# A nanobody against UPF0147 protein MA03_06815

The target is UPF0147 protein MA03_06815, from Thermofilaceae: MAQEMAPQVRTAIEILKQIADDRGVPRNIRRVATEAIEILMDNKMSTGLRAATVISKLDEVSTDPNMPLFARTKIWQVTSLLEQVKD

The starting nanobody, numbered sequentially along its chain: QVQLVESGGGLVQAGGSLRLSCAASGRDDLVIAMGWFRQAQGKEREFVATIGLFLGSTYYTNSVKGRFTISRDDATNTVYLQMNSLKPEDTAIYYCAAFSVLYGRYGYGPENYAYWGQGTQVTVSS

A model of the two together, with the target as the first chain:
Amino acid sequence: MAQEMAPQVRTAIEILKQIADDRGVPRNIRRVATEAIEILMDNKMSTGLRAATVISKLDEVSTDPNMPLFARTKIWQVTSLLEQVKD
Amino acid sequence: QVQLVESGGGLVQAGGSLRLSCAASGRDDLVIAMGWFRQAQGKEREFVATIGLFLGSTYYTNSVKGRFTISRDDATNTVYLQMNSLKPEDTAIYYCAAFSVLYGRYGYGPENYAYWGQGTQVTVSS
């Protein structure tokens, strides 16, 4: 069964996969990325709620001093995409 | 790498119950869900149920809703499928499977699962 997704959500998932699969990213940050993907794929939540939940989760990790700049840039891209999502 | 080992299959009369277990060993940080598929003789492998490993959200194919319950024990890294009110059409090999974020774009088809167990036979007699 295929699930329709907003383009911004699909693009956000692709960027999050890059973070989750990158061994140059600390494991705790890679875990946040994989958990965010689970949230975005959870069709028991409205799309807007998925987006808001992930934005909040990514904000919590944004102060981690171990986050490399390239991962931070990708997290900002994800946040920007998800801010466009409405119910 | 993740290895999945199923147990709990067997022969049961219609209306009876079985509980399947799937023990996961090893590690893959990209796995976000585990679930069950089944394959009846001469048929394609079909989705039965899945559970998200972070949120715990459950999904079921329509034919098992209300009869089957998927659950997980985080402490033992084991997923269960409680099968109640079994029918002869539930007869199949049941496979445990694990869903990786790298494959999980298009729903619950078997092509989206990275790891598979060897399967356990469930036979429901009329």

Every structure and outcome here is a computed prediction, and none is a laboratory measurement.

## CDR1, CDR2 and their neighbors

Problem: Binder Ile32 rests against target Thr34 and Glu38, binder Gly56 grazes that glutamate, and binder Phe99 meets target Met41. Should I32R+G56H+F99L be a priority to make?

Solution: No, predicted binding falls sharply, and the starting design remains the reference. The variant cannot be placed confidently on the target, so no contacts show which swap is responsible.

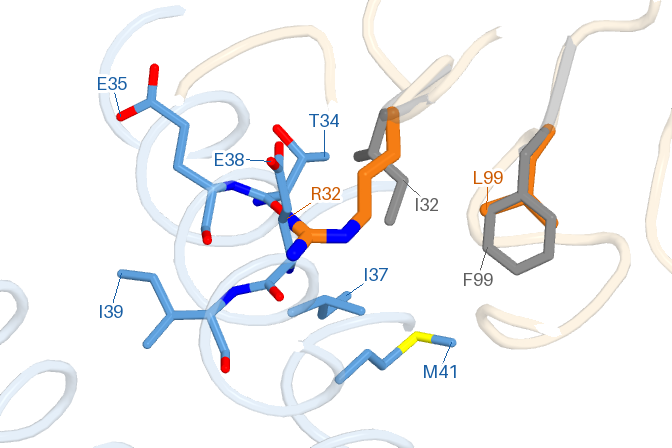
I32R and F99L overlaid on the earlier pose near target Thr34, Glu38 and Met41, with old side chains gray, new ones orange and target residues blue. Dashes in these pictures mark polar contacts in a single prediction; only those that persist from model to model count as bonds in the text.

Problem: Binder Leu30 lies against target Ala20. What does L30T do to binding?

Solution: Predicted binding holds steady, and the reference keeps leucine. Threonine only brushes target Ala20 and Thr34, and binder Val101 loses its backbone hydrogen bond to target Lys17. The contacts do not explain why this costs so little.

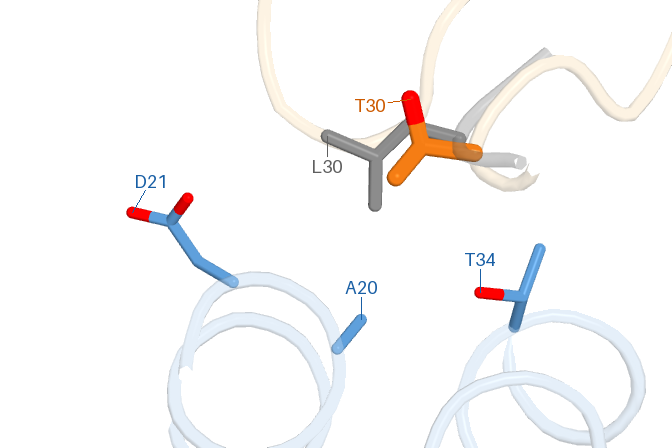
L30T beside target Ala20, Asp21 and Thr34.

Problem: Binder Arg27 sits near the target's own Arg27. Binder Phe54 and Leu55 together cover target Glu35, Glu38, Ile39 and Asp42. If the reference acquires R27K+F54L+L55Y, which way does binding move?

Solution: Far downward, in the prediction, with no reliable bound arrangement. Lysine keeps the positive charge, and reshaping two adjacent packing residues may spoil the fit.

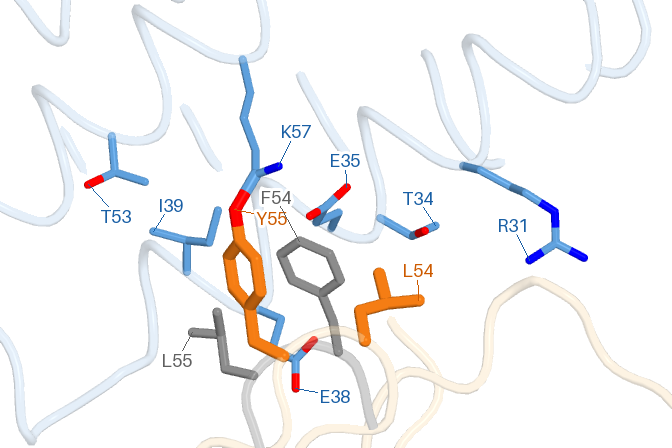
F54L and L55Y near target Glu35, Glu38 and Ile39.

Problem: Binder Phe54 contacts target Glu35 and Ile39, binder Thr58 makes a backbone hydrogen bond to target Lys44, and binder Tyr108 skims target Asn43. Does F54Q+T58Y+Y108I deserve priority?

Solution: No, expected binding falls. Binder Tyr58 adds packing against target Lys44, but binder Ile108 finds no steady partner and binder Gln54 leaves target Ile39. New hydrogen bonds to target Glu38 may not repay the lost nonpolar contact.

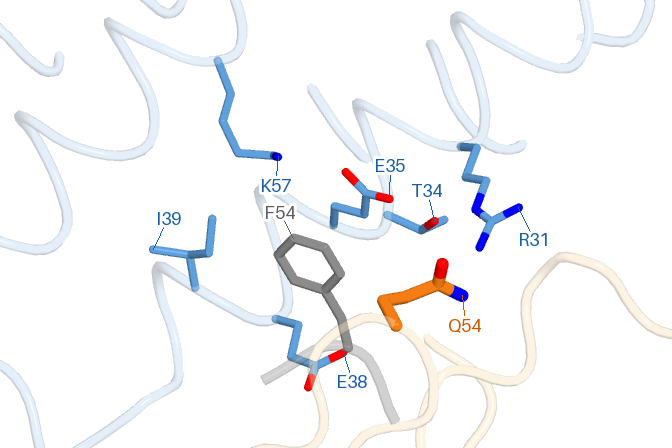
F54Q near target Glu35, Glu38 and Ile39.

Problem: Binder Asp29 forms salt bridges with target Arg27 and Arg30, while binder Leu53 and Tyr108 graze target Glu38 and Asn43, respectively. How does D29E+L53F+Y108W affect binding?

Solution: It strengthens predicted binding, and this variant becomes the reference. Binder Glu29 bridges only to target Arg30, binder Phe53 makes only faint contact, and binder Trp108 has no steady partner. These contacts do not explain the gain, and no single swap can be credited.

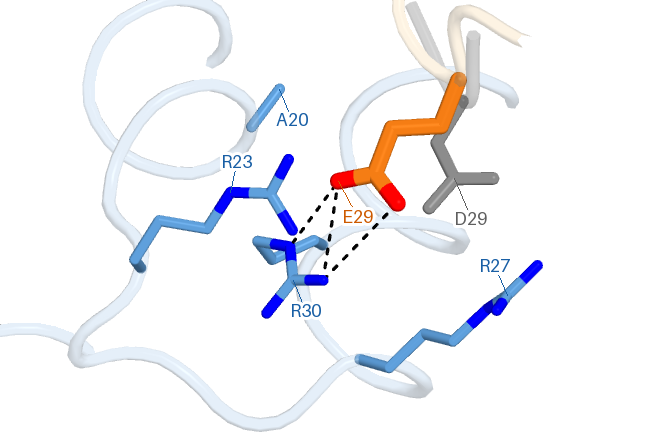
D29E among target Arg23, Arg27 and Arg30.

Problem: Binder Phe54 now rests on target Glu35, Ile39 and Lys57. If the reference takes F54L alone, where does binding go?

Solution: Modelled binding drops steeply. Leucine keeps the backbone hydrogen bond to target Glu38 but misses Lys57, and binder Leu55 loses its packing against target Glu38 and Ile39. The broad ring probably helps seat its neighbor as well as itself.

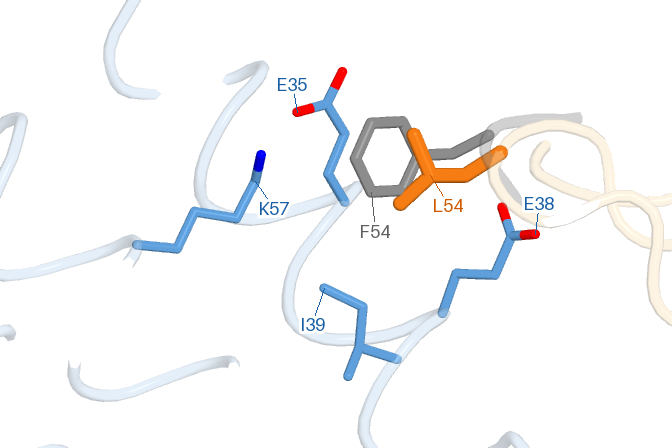
F54L beside target Glu35, Ile39 and Lys57.

Problem: Binder Leu55 nestles against target Glu38, Ile39 and Asp42. Is L55F worth prioritizing?

Solution: No, computed binding is much weaker. The ring contacts target Glu35 in place of Asp42, and binder Phe54 shifts off target Ile39. A second rigid ring may crowd the first.

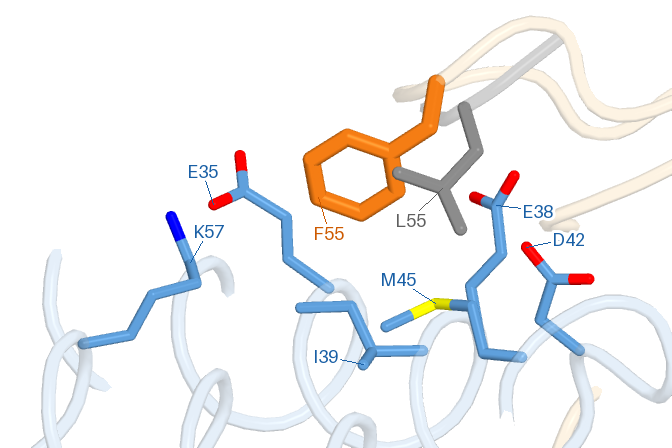
L55F beside target Glu35, Glu38, Ile39 and Asp42.

## CDR3 and the flanks of CDR2

Problem: Binder Gly107 has no steady contact with the target. What does G107Y do to binding?

Solution: It strengthens predicted binding and joins the reference. Tyrosine settles against target Met41, whose flexible, sulfur-bearing side chain suits an aromatic partner. This packing plausibly outweighs the contacts that binder Gly104 and Tyr106 give up.

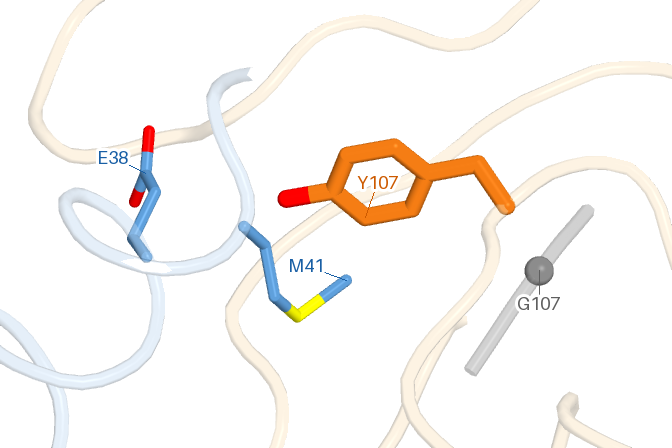
G107Y near target Glu38 and Met41, with the old binder overlaid on the new pose.

Problem: Binder Gly52 lies just within reach of target Glu38. Suppose the reference gains G52R: which way does binding move?

Solution: Sharply downward, by prediction. Arginine presses against that glutamate without forming a salt bridge, and binder Ser57 loses its hydrogen bond to target Asp42. There may be too little room for a long side chain, whatever its charge.

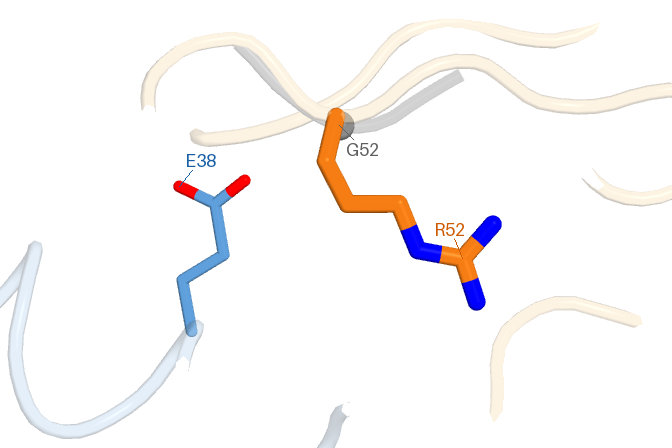
G52R beside target Glu38.

Problem: Binder Ser57 hydrogen-bonds to target Asp42. Should S57R take priority?

Solution: There is no particular reason, since expected binding is about the same, and serine stays. Arginine forms a salt bridge with target Asp42 and lies against target Lys44. Solvent exposure or the lysine's positive charge may cancel the benefit.

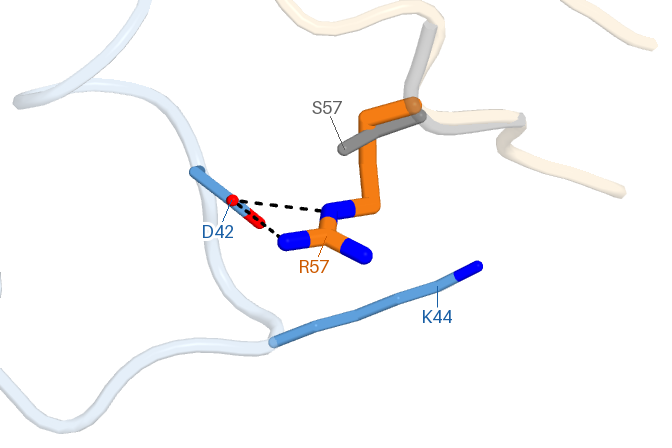
S57R beside target Asp42 and Lys44.

Problem: Binder Arg105 contacts target Met5, Arg10 and Ile13. What effect does R105S have on binding?

Solution: Modelled binding strengthens, and the swap is carried into the reference. Serine touches only target Ile13. Removing a positive charge from beside target Arg10 probably matters more than the packing surrendered.

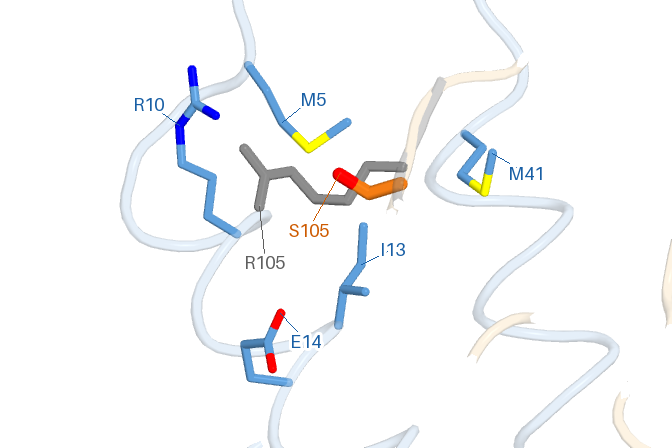
R105S near target Met5, Arg10 and Ile13.

## Contacts across the three loops

Problem: Binder Glu29 now forms salt bridges with target Arg23 and Arg30. If the reference acquires E29D, where does binding head?

Solution: Probably nowhere: the prediction is flat, and glutamate stays. Aspartate pairs with target Arg27 and Arg30, suggesting that this arginine cluster accepts either acid.

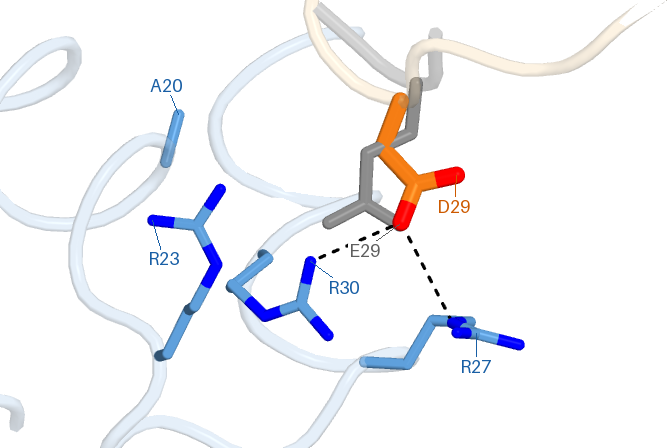
E29D among target Arg23, Arg27 and Arg30.

Problem: Binder Leu30 meets target Ala20 and Asp21, while binder Ile32 and Tyr107 rest on target Glu38 and Met41, respectively. Should L30I+I32V+Y107S move up the queue?

Solution: No, predicted binding falls a long way. Binder Ile30 and Ser107 make only glancing contacts, and binder Val32 sits on target Thr34. Thinner packing at several sites is a likely cause, though the swaps cannot be separated.

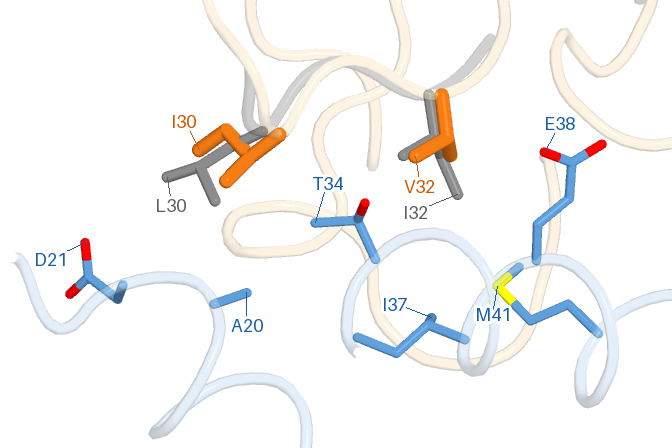
L30I and I32V near target Ala20, Asp21, Thr34 and Glu38.

Problem: Binder Leu55 contacts target Glu38, Ile39 and Asp42. What does L55Y alone do to binding?

Solution: It weakens computed binding. Like phenylalanine, tyrosine trades target Asp42 for Glu35, and binder Phe54 again leaves target Ile39. The penalty is milder, but the repeated pattern suggests that rings fit poorly here.

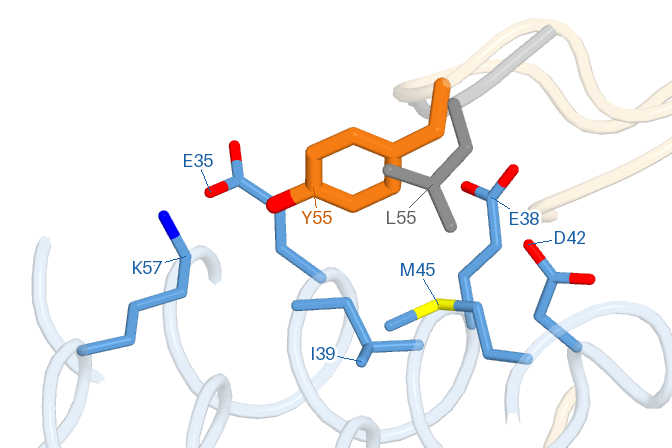
L55Y beside target Glu35, Glu38, Ile39 and Asp42.

Problem: Binder Leu30 leans on target Ala20 and Asp21. With L30S in the reference, which direction would binding take?

Solution: A steep decline is predicted. Serine merely skims target Thr34, and binder Val101 loses its backbone hydrogen bond to target Lys17. Threonine loses that bond harmlessly in the starting design, so the difference may lie in its extra methyl group or in the other swaps now present.

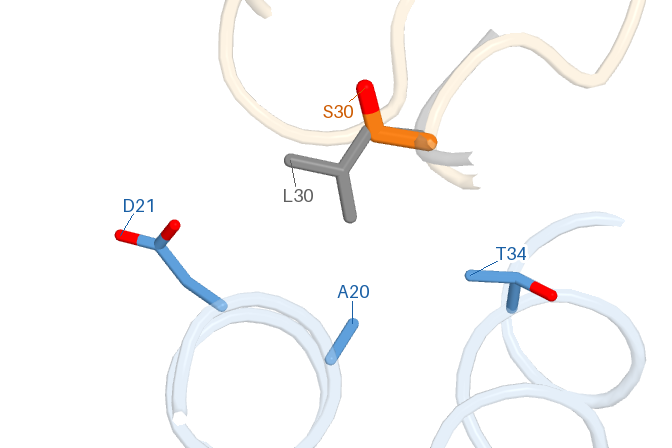
L30S near target Ala20, Asp21 and Thr34.

Problem: Binder Phe53 and Gly104 lightly touch target Glu38 and Lys17, respectively, and binder Tyr107 covers target Met41. Is F53L+G104Q+Y107P one to prioritize?

Solution: No, expected binding is far weaker, and no trustworthy placement emerges. Replacing a flexible glycine and introducing a proline could distort CDR3, but there are no contacts to confirm this.

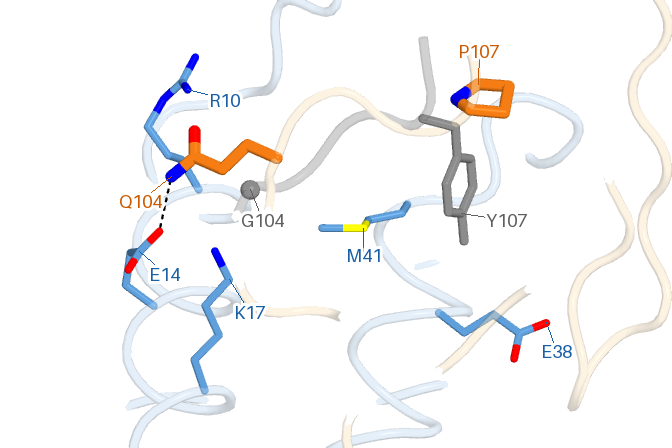
G104Q and Y107P near target Lys17 and Met41.

Problem: Binder Leu30 touches target Ala20 and Asp21, binder Leu55 touches target Glu38, Ile39 and Asp42, and binder Ser105 touches target Ile13. How does L30I+L55V+S105Y change binding?

Solution: It weakens predicted binding. Binder Tyr105 spreads over target Met5, Arg10 and Ile13 and hydrogen-bonds to target Glu14, while binder Ile30 and Val55 miss target Asp21 and Asp42, respectively. The added contacts do not rescue the variant, and which swap hurts is unresolved.

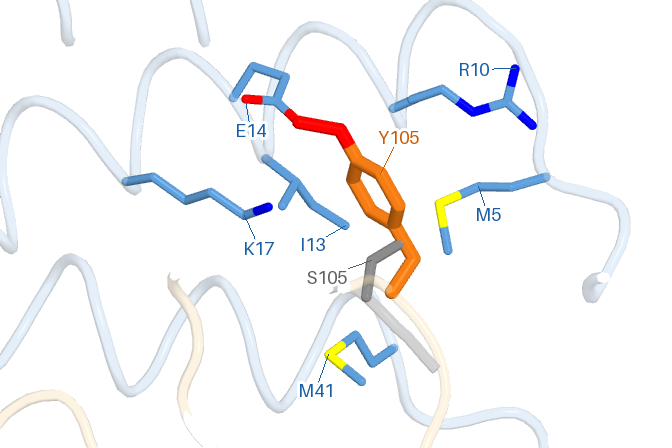
S105Y near target Met5, Arg10, Ile13 and Glu14.

Problem: Binder Leu55 sits against target Glu38, Ile39 and Asp42. If the reference takes L55M, which way does binding move?

Solution: Modelled binding stays about level, and leucine is retained. Methionine loses target Asp42 but keeps the packing against target Glu38 and Ile39, along with the backbone hydrogen bond. A flexible nonpolar chain seems to fit where rings do not.

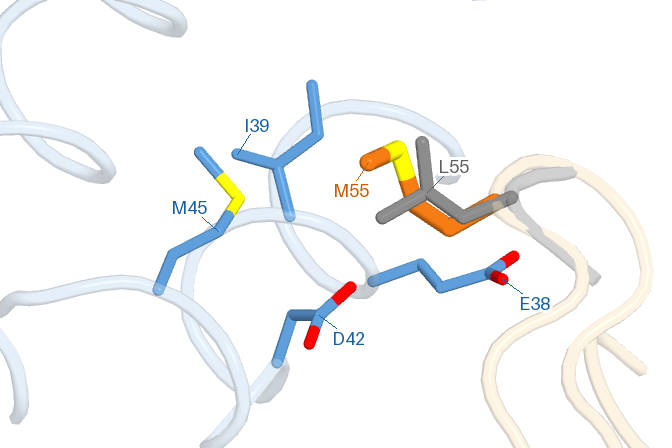
L55M beside target Glu38, Ile39 and Asp42.

Problem: Binder Trp108 now rests against target Ala2. Does W108F merit priority?

Solution: Not particularly: predicted binding is essentially unchanged, and tryptophan stays. Phenylalanine has no steady partner, so contact with this end of the target probably contributes little.

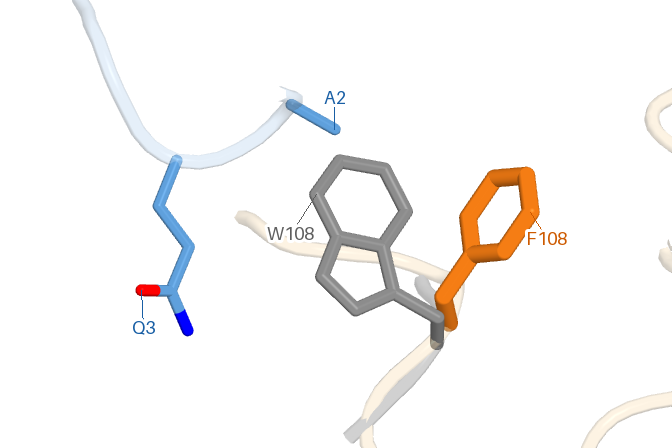
W108F near target Ala2 and Gln3.

## The whole interface

The best design overall carries D29E+L53F+R105S+G107Y+Y108W and is predicted to bind far better than the start, with a confidently modelled interface.

Its sequence is: QVQLVESGGGLVQAGGSLRLSCAASGRDELVIAMGWFRQAQGKEREFVATIGFFLGSTYYTNSVKGRFTISRDDATNTVYLQMNSLKPEDTAIYYCAAFSVLYGSYYWGPENYAYWGQGTQVTVSS

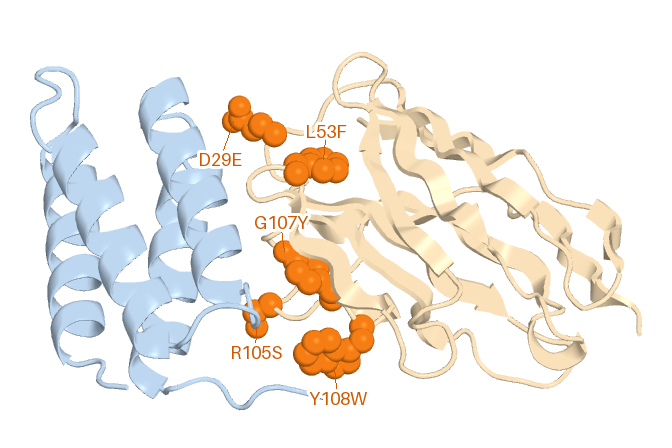
The final complex, with the target pale blue, the binder pale orange and side chains that differ from the start as orange spheres.

The predictions favor a closely fitted CDR2 against target Glu35, Glu38 and Ile39. On the binder, that means an aromatic Phe54, a flexible nonpolar leucine or methionine at 55, and glycine rather than arginine at 52. Binder positions 54 and 55 also make backbone hydrogen bonds to target Glu38, while either serine or arginine at 57 can engage target Asp42.

In CDR1, they favor leucine at 30 against target Ala20 and Asp21, and accept either acid at 29 facing target Arg30. In CDR3, they favor tyrosine at 107 against target Met41 and a small, neutral serine at 105 by target Ile13. Binder position 108 tolerates either tryptophan or phenylalanine.

For predicted binding, the binder features to avoid are a ring at 55, loss of the ring at 54, serine at 30, a long side chain at 52, and a positive charge at 105 beside target Arg10.